Side-chain replacements in a minibinder against a four-helix bundle protein

The starting design is a 73-residue minibinder that lays its first and third helices along the helical face of a four-helix bundle protein from the Bacteroidota/Chlorobiota group. A loop and the second helix add further contacts. Every structure and binding outcome described here is computed, and none is measured.

Target sequence: MRDFKKFTVWQLSHQLVLKIYQVTKTFPKEEMFGLVSQIRRSFASISYNISEGAGRSSDKEFANFLNIALGSSNEAENQLLLAKDLEYLNQEDFEILHQELVIVKKQLVAFRNTLTK

Starting design: SRRERRRRRLDRLERRFDRAAVRYWRAFERSLRESGSTNWTAAALEENFTPEVRAAFDAYFRAMARFFRAERE

Computed backbone of the complex, before any changes:
Amino acid sequence: MRDFKKFTVWQLSHQLVLKIYQVTKTFPKEEMFGLVSQIRRSFASISYNISEGAGRSSDKEFANFLNIALGSSNEAENQLLLAKDLEYLNQEDFEILHQELVIVKKQLVAFRNTLTK
Amino acid sequence: SRRERRRRRLDRLERRFDRAAVRYWRAFERSLRESGSTNWTAAALEENFTPEVRAAFDAYFRAMARFFRAERE
């Protein structure tokens, strides 16, 4: 069985979750059940699905969970763009988070490709 | 209805997940500040987690898994 905490892609996605919790502290309080909840959930879903897939015995199942993680990463990207456009997230923070998310997406694709024949 | 009961259960699980995540994030941030580290790695999970941070991570992971598994059902 694979230890998901050893995967670089999990480590990066988990770090992003923590950064999202930090930066969303300063979002407007009226967003706590809106954008804040949604973006925190989307980023957590990435790392969760990596971990869930890693616990599966077949490469096909793992790849399916990595597909779900990729979908969550696209949702997370949309939410970062919205946070920037609403000026909840300044341009510098957006660029750092977005670049890190793109790295995670690329690693998810590469990892999934090693599992599909 | 069964749909309404499922939605209420998912809402309850999501709230528990959100609370566990906030507690974990707060505990982790305190630990990093006290240690002077900004480095997050697998080694940090094993070496630099205080018992408090480790317990909070475990609670977060359980609550997160319960929510996402229920959502998938």

The interface is largely aromatic, with salt bridges from the binder's third helix to target Arg41 and Glu52. Each design is built on the current lead, initially this starting sequence, and compared with it.

The first design combines Tyr24→Trp and Phe67→Ile. Tyr24 hydrogen-bonds to target His14 and rests against His14 and Leu18, while Phe67 lies against target Arg41. The pair is predicted to weaken binding sharply. No reliable pose emerges, possibly because the tyrosine hydroxyl or the flat ring beside the arginine is missed.

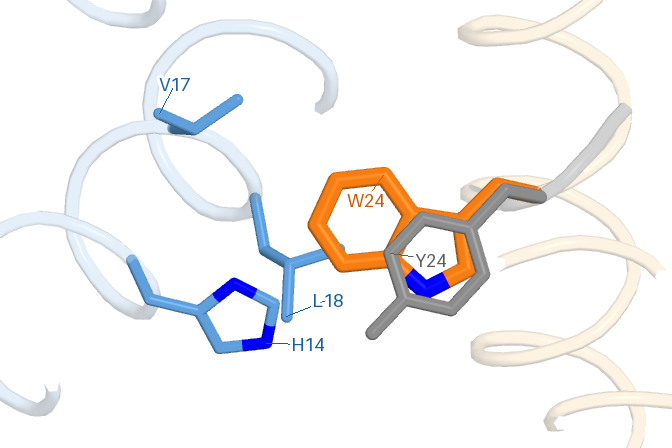
Tyr24→Trp beside target His14, Val17 and Leu18, with the old side chain gray, the new one orange and target residues blue. Throughout, dashed lines are the polar contacts of just the one model drawn; some don't hold up in repeat predictions, and the text doesn't count them.

Glu46→Arg and Tyr60→Thr replace a residue with no stable target contact and one that grazes target His14, Val17 and Ala44. Predicted binding weakens greatly. Arg46 only brushes target Gln11, Thr60 loses contact, and binder Trp40 shifts away from target His14 and Gln15. The tyrosine ring may support neighboring side chains more than its light contacts suggest.

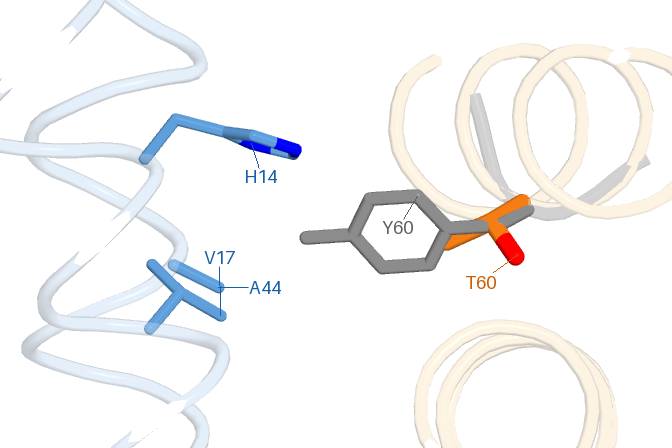
Tyr60→Thr near target His14, Val17 and Ala44.

Ala21→Asp, at a position set against target Tyr21, accompanies Tyr60→Gln at that same lightly touching tyrosine. A large weakening of binding is predicted, and the complex has no dependable pose. Burying a carboxylate in a space suited to a methyl group is a plausible cost, as is losing the ring.

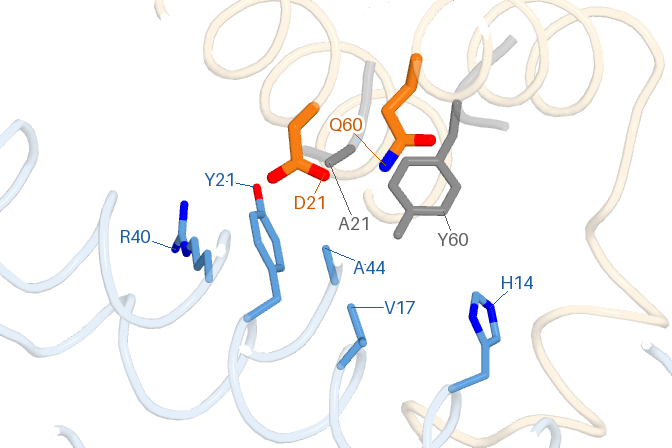
Ala21→Asp and Tyr60→Gln with target His14, Val17, Tyr21, Arg40 and Ala44.

Phe17→Tyr changes a ring that covers target Ala44, and Glu71→Ala removes a salt bridge to target Arg41. Together they are predicted to weaken binding. Tyr17 only skims Ala44 and nearby residues, and Ala71 makes no lasting contact, so both looser packing and the missing charge may contribute.

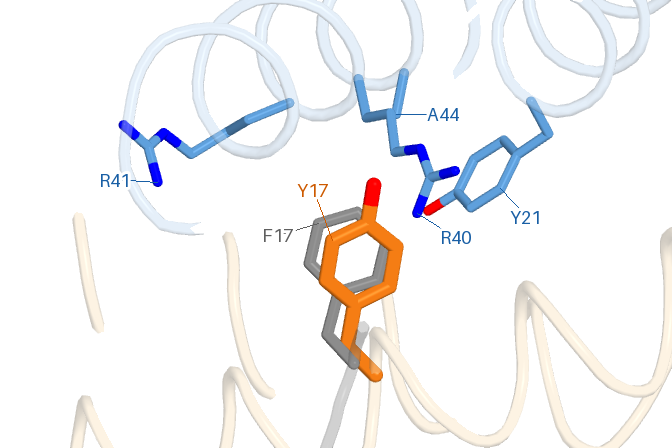
Phe17→Tyr among target Tyr21, Arg40, Arg41 and Ala44.

Trp25→Asp is tested with Met64→Phe. Trp25 spans target Leu18, Tyr21, Gln22 and Lys25 and hydrogen-bonds to the Leu18 backbone, while Met64 meets target Tyr48. Binding is predicted to weaken severely, with no convincing pose. Aspartate cannot cover so broad a surface, and phenylalanine may be too rigid for the methionine site.

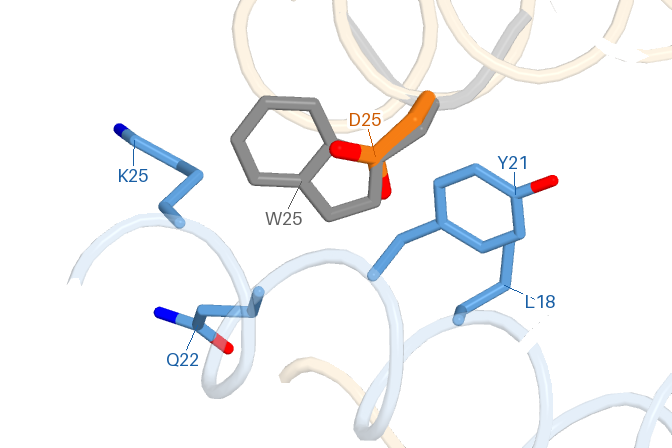
Trp25→Asp, superimposed on the earlier design's pose, with target Leu18, Tyr21, Gln22 and Lys25.

Trp40→Lys alters a loop residue that contacts target His14, Gln15 and Leu18, and Phe61→Asp alters a ring against target Phe4 and Ser51. Predicted binding is essentially unchanged, and the lead stays. Lys40 keeps only a backbone hydrogen bond to Gln15, and Asp61 loses contact, suggesting that neither ring is essential here.

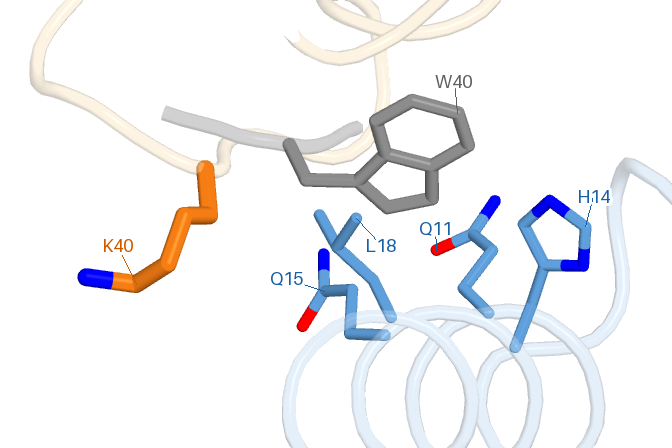
Trp40→Lys beside target Gln11, His14, Gln15 and Leu18.

Arg69→His and Glu71→Arg replace the salt-bridge partners of target Glu52 and Arg41, respectively. The design is predicted to weaken binding. His69 just reaches target Tyr48, and Arg71 puts a positive charge near Arg41, probably exchanging attraction for repulsion.

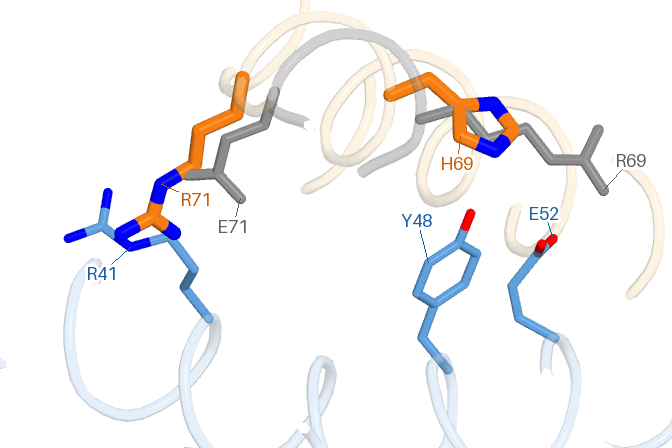
Arg69→His and Glu71→Arg with target Arg41, Tyr48 and Glu52.

Trp40→Leu revisits the loop residue over target His14, Gln15 and Leu18, together with Leu45→Ile, where leucine touches target Lys5 and Trp10. These replacements are predicted to strengthen binding, and the design becomes the current lead. Leu40 now meets target Leu18, Lys19 and Gln22, Ile45 moves to Gln15 and Leu18, and binder Glu29 gains a salt bridge to target Lys25. The two aliphatic side chains appear to fit better around Leu18, although their contributions cannot be separated.

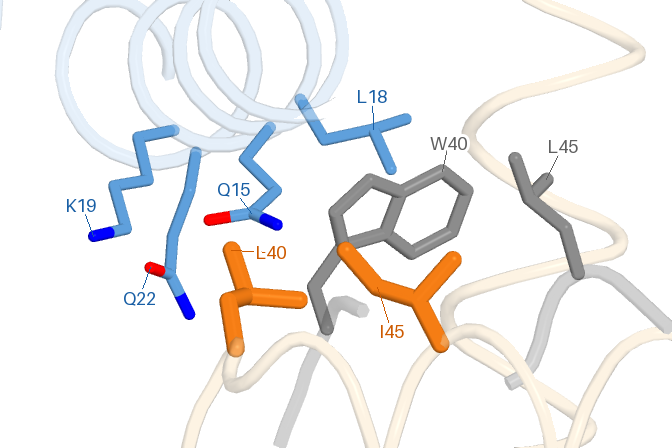
Trp40→Leu and Leu45→Ile with target Gln15, Leu18, Lys19 and Gln22, the old binder superimposed on the new pose.

Ile45→Tyr changes the contact with target Gln15 and Leu18, while Arg69→His again removes a salt bridge to target Glu52. Weaker binding is predicted. Tyr45 lies against target Trp10 instead, His69 hydrogen-bonds to target Tyr48, and the bridge to Lys25 disappears. The new contacts apparently fail to offset those lost.

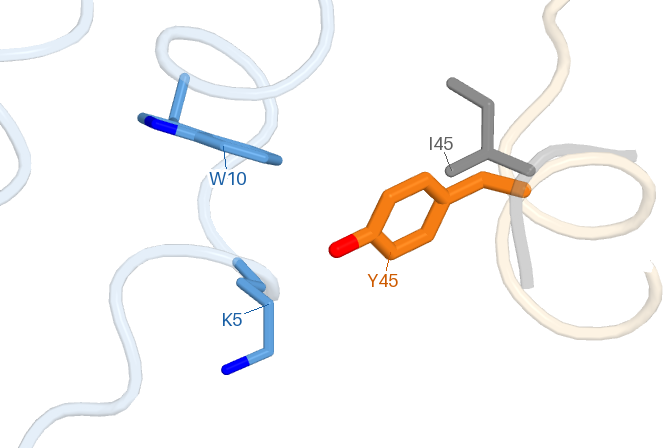
Ile45→Tyr near target Lys5 and Trp10, the old binder superimposed on the new pose.

Leu40→Arg and Met64→Ala replace residues lying against target Leu18, Lys19 and Gln22, and target Ala44 and Tyr48, respectively. This combination is predicted to weaken binding. Arg40 of the binder turns to target Gln15, Ala64 scarcely reaches Tyr48, and binder Ile45 leaves Leu18. Reduced nonpolar coverage at both sites is a likely cause.

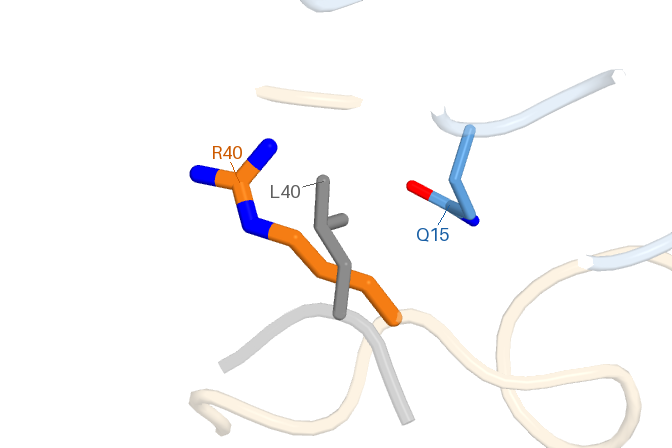
Leu40→Arg beside target Gln15, the old binder superimposed on the new pose.

Phe67→Trp and Glu71→Gln both sit by target Arg41, which Phe67 leans on and Glu71 now only grazes. Predicted binding weakens. Trp67 keeps its contact and Gln71 has none, while binder Phe17 and Met64 leave target Ala44 and binder Phe68 leaves Arg41. The larger ring may displace its neighbors.

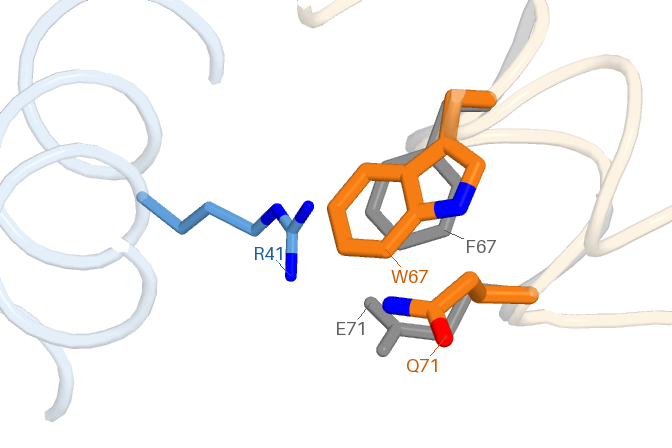
Phe67→Trp and Glu71→Gln beside target Arg41.

Trp25→Tyr changes the ring against target Tyr21, Gln22 and Lys25, and Ala42→Val enlarges a residue that hardly reaches target Gln15. The pair is predicted to strengthen binding and is carried forward in the current lead. Tyr25 retains Tyr21 and Gln22, while Val42 contacts target Gln11 and Gln15 and adds a backbone hydrogen bond to Gln15. Valine plausibly fills spare room, though the smaller ring may also help.

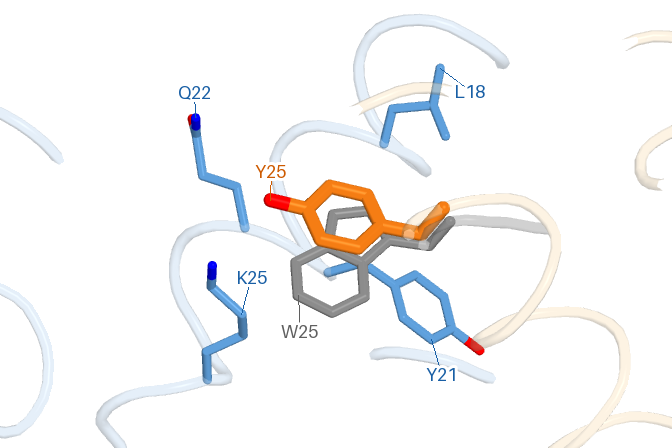
Trp25→Tyr with target Leu18, Tyr21, Gln22 and Lys25.

Glu14→Phe replaces a residue now salt-bridged to target Arg41, and Val22→Thr replaces one in slight contact with target Tyr21 and Arg40. Binding is predicted to strengthen, making this the current lead. Phe14 rests on target Ser37 and Arg41, while Thr22 remains marginal. Binder Asp18 gains a hydrogen bond to Tyr21 and a salt bridge to Arg40, and binder Tyr25 reaches target Leu18. Ring packing against arginine, together with these new bonds, may outweigh the lost bridge.

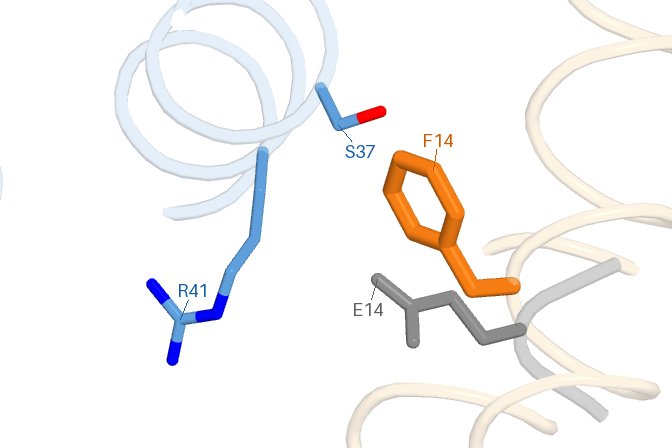
Glu14→Phe beside target Ser37 and Arg41.

Tyr25→Trp and Phe28→Trp enlarge two rings that share target Leu18, with Tyr25 also touching target Tyr21 and Gln22. They are predicted to weaken binding markedly. Both tryptophans still contact Leu18, but the Lys25 bridge, the Leu40 contact with target Lys19 and the Val42 hydrogen bond are lost. Earlier leads accommodated Trp25, so crowding from Trp28 or from the pair is plausible.

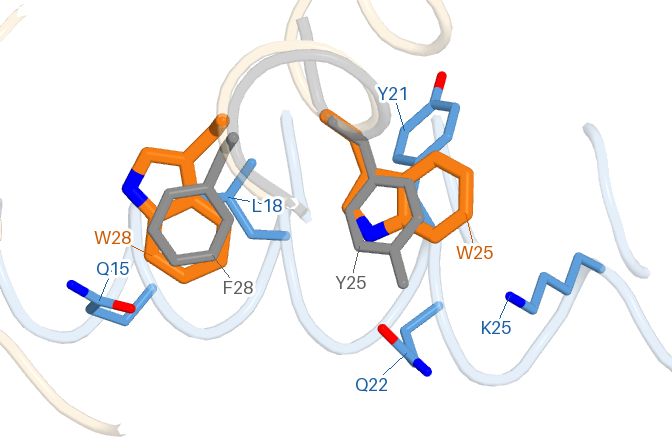
Tyr25→Trp and Phe28→Trp with target Gln15, Leu18, Tyr21, Gln22 and Lys25.

Tyr25→Arg changes the same ring over target Leu18, Tyr21 and Gln22, while Tyr60→Phe removes a hydroxyl from a residue skimming target His14, Val17, Ala44 and Ser47. The prediction is for weaker binding. Arg25 keeps the packing and hydrogen-bonds to Gln22, and Phe60 grazes only His14 and Val17. Arg25 also approaches target Lys25, whose bridge to binder Glu29 breaks, suggesting charge repulsion.

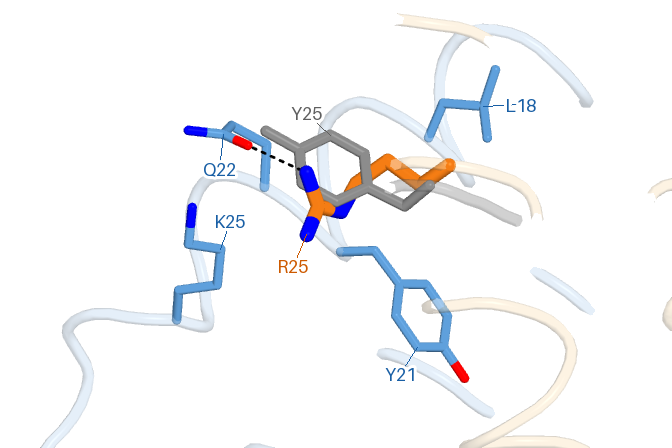
Tyr25→Arg with target Leu18, Tyr21, Gln22 and Lys25.

Phe57→Arg and Phe67→Arg replace rings lying against target Lys5, Trp10 and His14, and target Arg41, respectively. Predicted binding weakens drastically, leaving no reliable pose. Each replacement probably trades aromatic packing for a positive charge beside a basic residue.

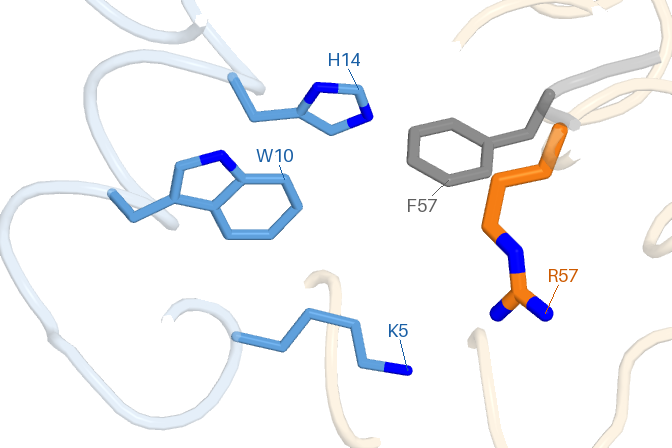
Phe57→Arg near target Lys5, Trp10 and His14.

Glu29→Lys reverses the charge paired with target Lys25, and Met64→Tyr changes the contact with target Tyr48. This design is predicted to weaken binding greatly and cannot be placed with confidence. Repulsion between the lysines and a poor fit for a ring at position 64 are both possible.

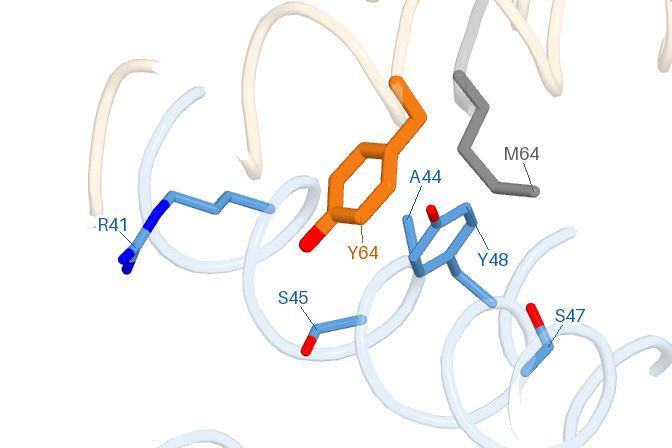
Met64→Tyr among target Arg41, Ala44, Ser45, Ser47 and Tyr48.

Ile45→Pro is paired with Arg72→Ile. Ile45 contacts target His14, Gln15 and Leu18, while Arg72 hydrogen-bonds to target Tyr48, bridges to Glu52 and touches Phe65, despite lying near Arg56. A large weakening of binding is predicted. Pro45 shifts to target Trp10, Ile72 loses contact, and binder Val42 no longer rests on Gln11 and Gln15. Proline may distort the second helix, and isoleucine cannot supply arginine's polar bonds.

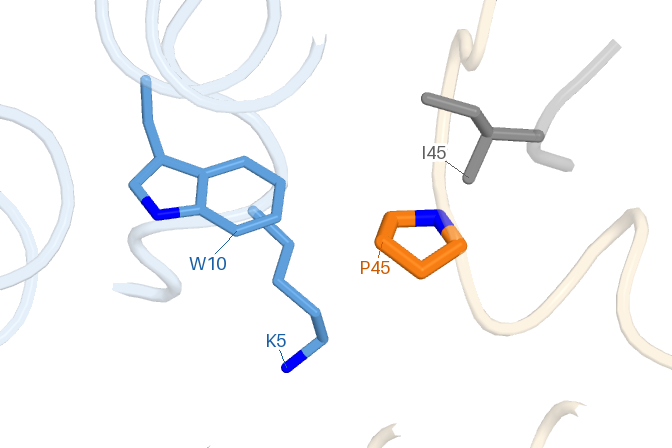
Ile45→Pro near target Lys5 and Trp10, the old binder superimposed on the new pose.

The best design overall carries Glu14→Phe, Val22→Thr, Trp25→Tyr, Trp40→Leu, Ala42→Val and Leu45→Ile. It has a confidently modelled interface and is predicted to bind much more strongly than the starting design.

Final design: SRRERRRRRLDRLFRRFDRAATRYYRAFERSLRESGSTNLTVAAIEENFTPEVRAAFDAYFRAMARFFRAERE

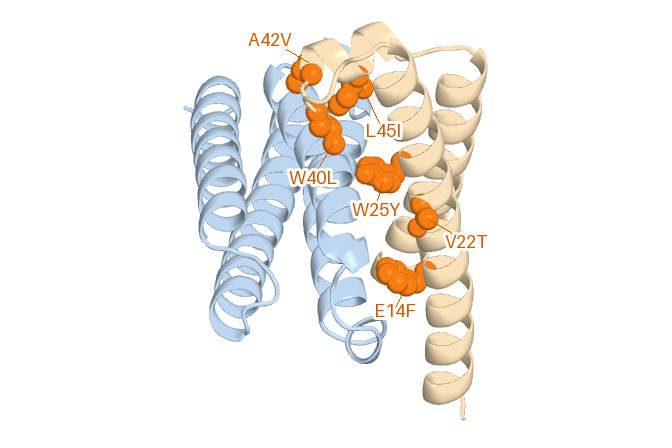
The whole final complex, with the target pale blue, the binder pale orange and side chains that differ from the start as orange spheres.

Because the replacements come in pairs, preferences at single positions remain inferences. The predictions favor enclosing target Leu18 with binder Tyr24, Tyr25, Phe28, Leu40 and Ile45, with Val42 against target Gln11 and Gln15 and a small Ala21 facing target Tyr21. They favor phenylalanines at binder positions 14, 67 and 68 around target Arg41, at 17 over Ala44 and at 57 against Trp10 and His14. Flexible Met64 suits target Tyr48, and Tyr60 appears worth keeping despite its light contact, whereas Phe61 seems less important. Complementary charges complete the interface, with binder Asp18, Glu29, Glu71 and Arg72 facing target Arg40, Lys25, Arg41 and Glu52, respectively. The predictions disfavor added positive charge near target Lys5, Lys25 or Arg41, aspartate at binder positions 21 or 25, larger rings at 24, 28 or 67, an aromatic residue at 64, and proline or tyrosine at 45.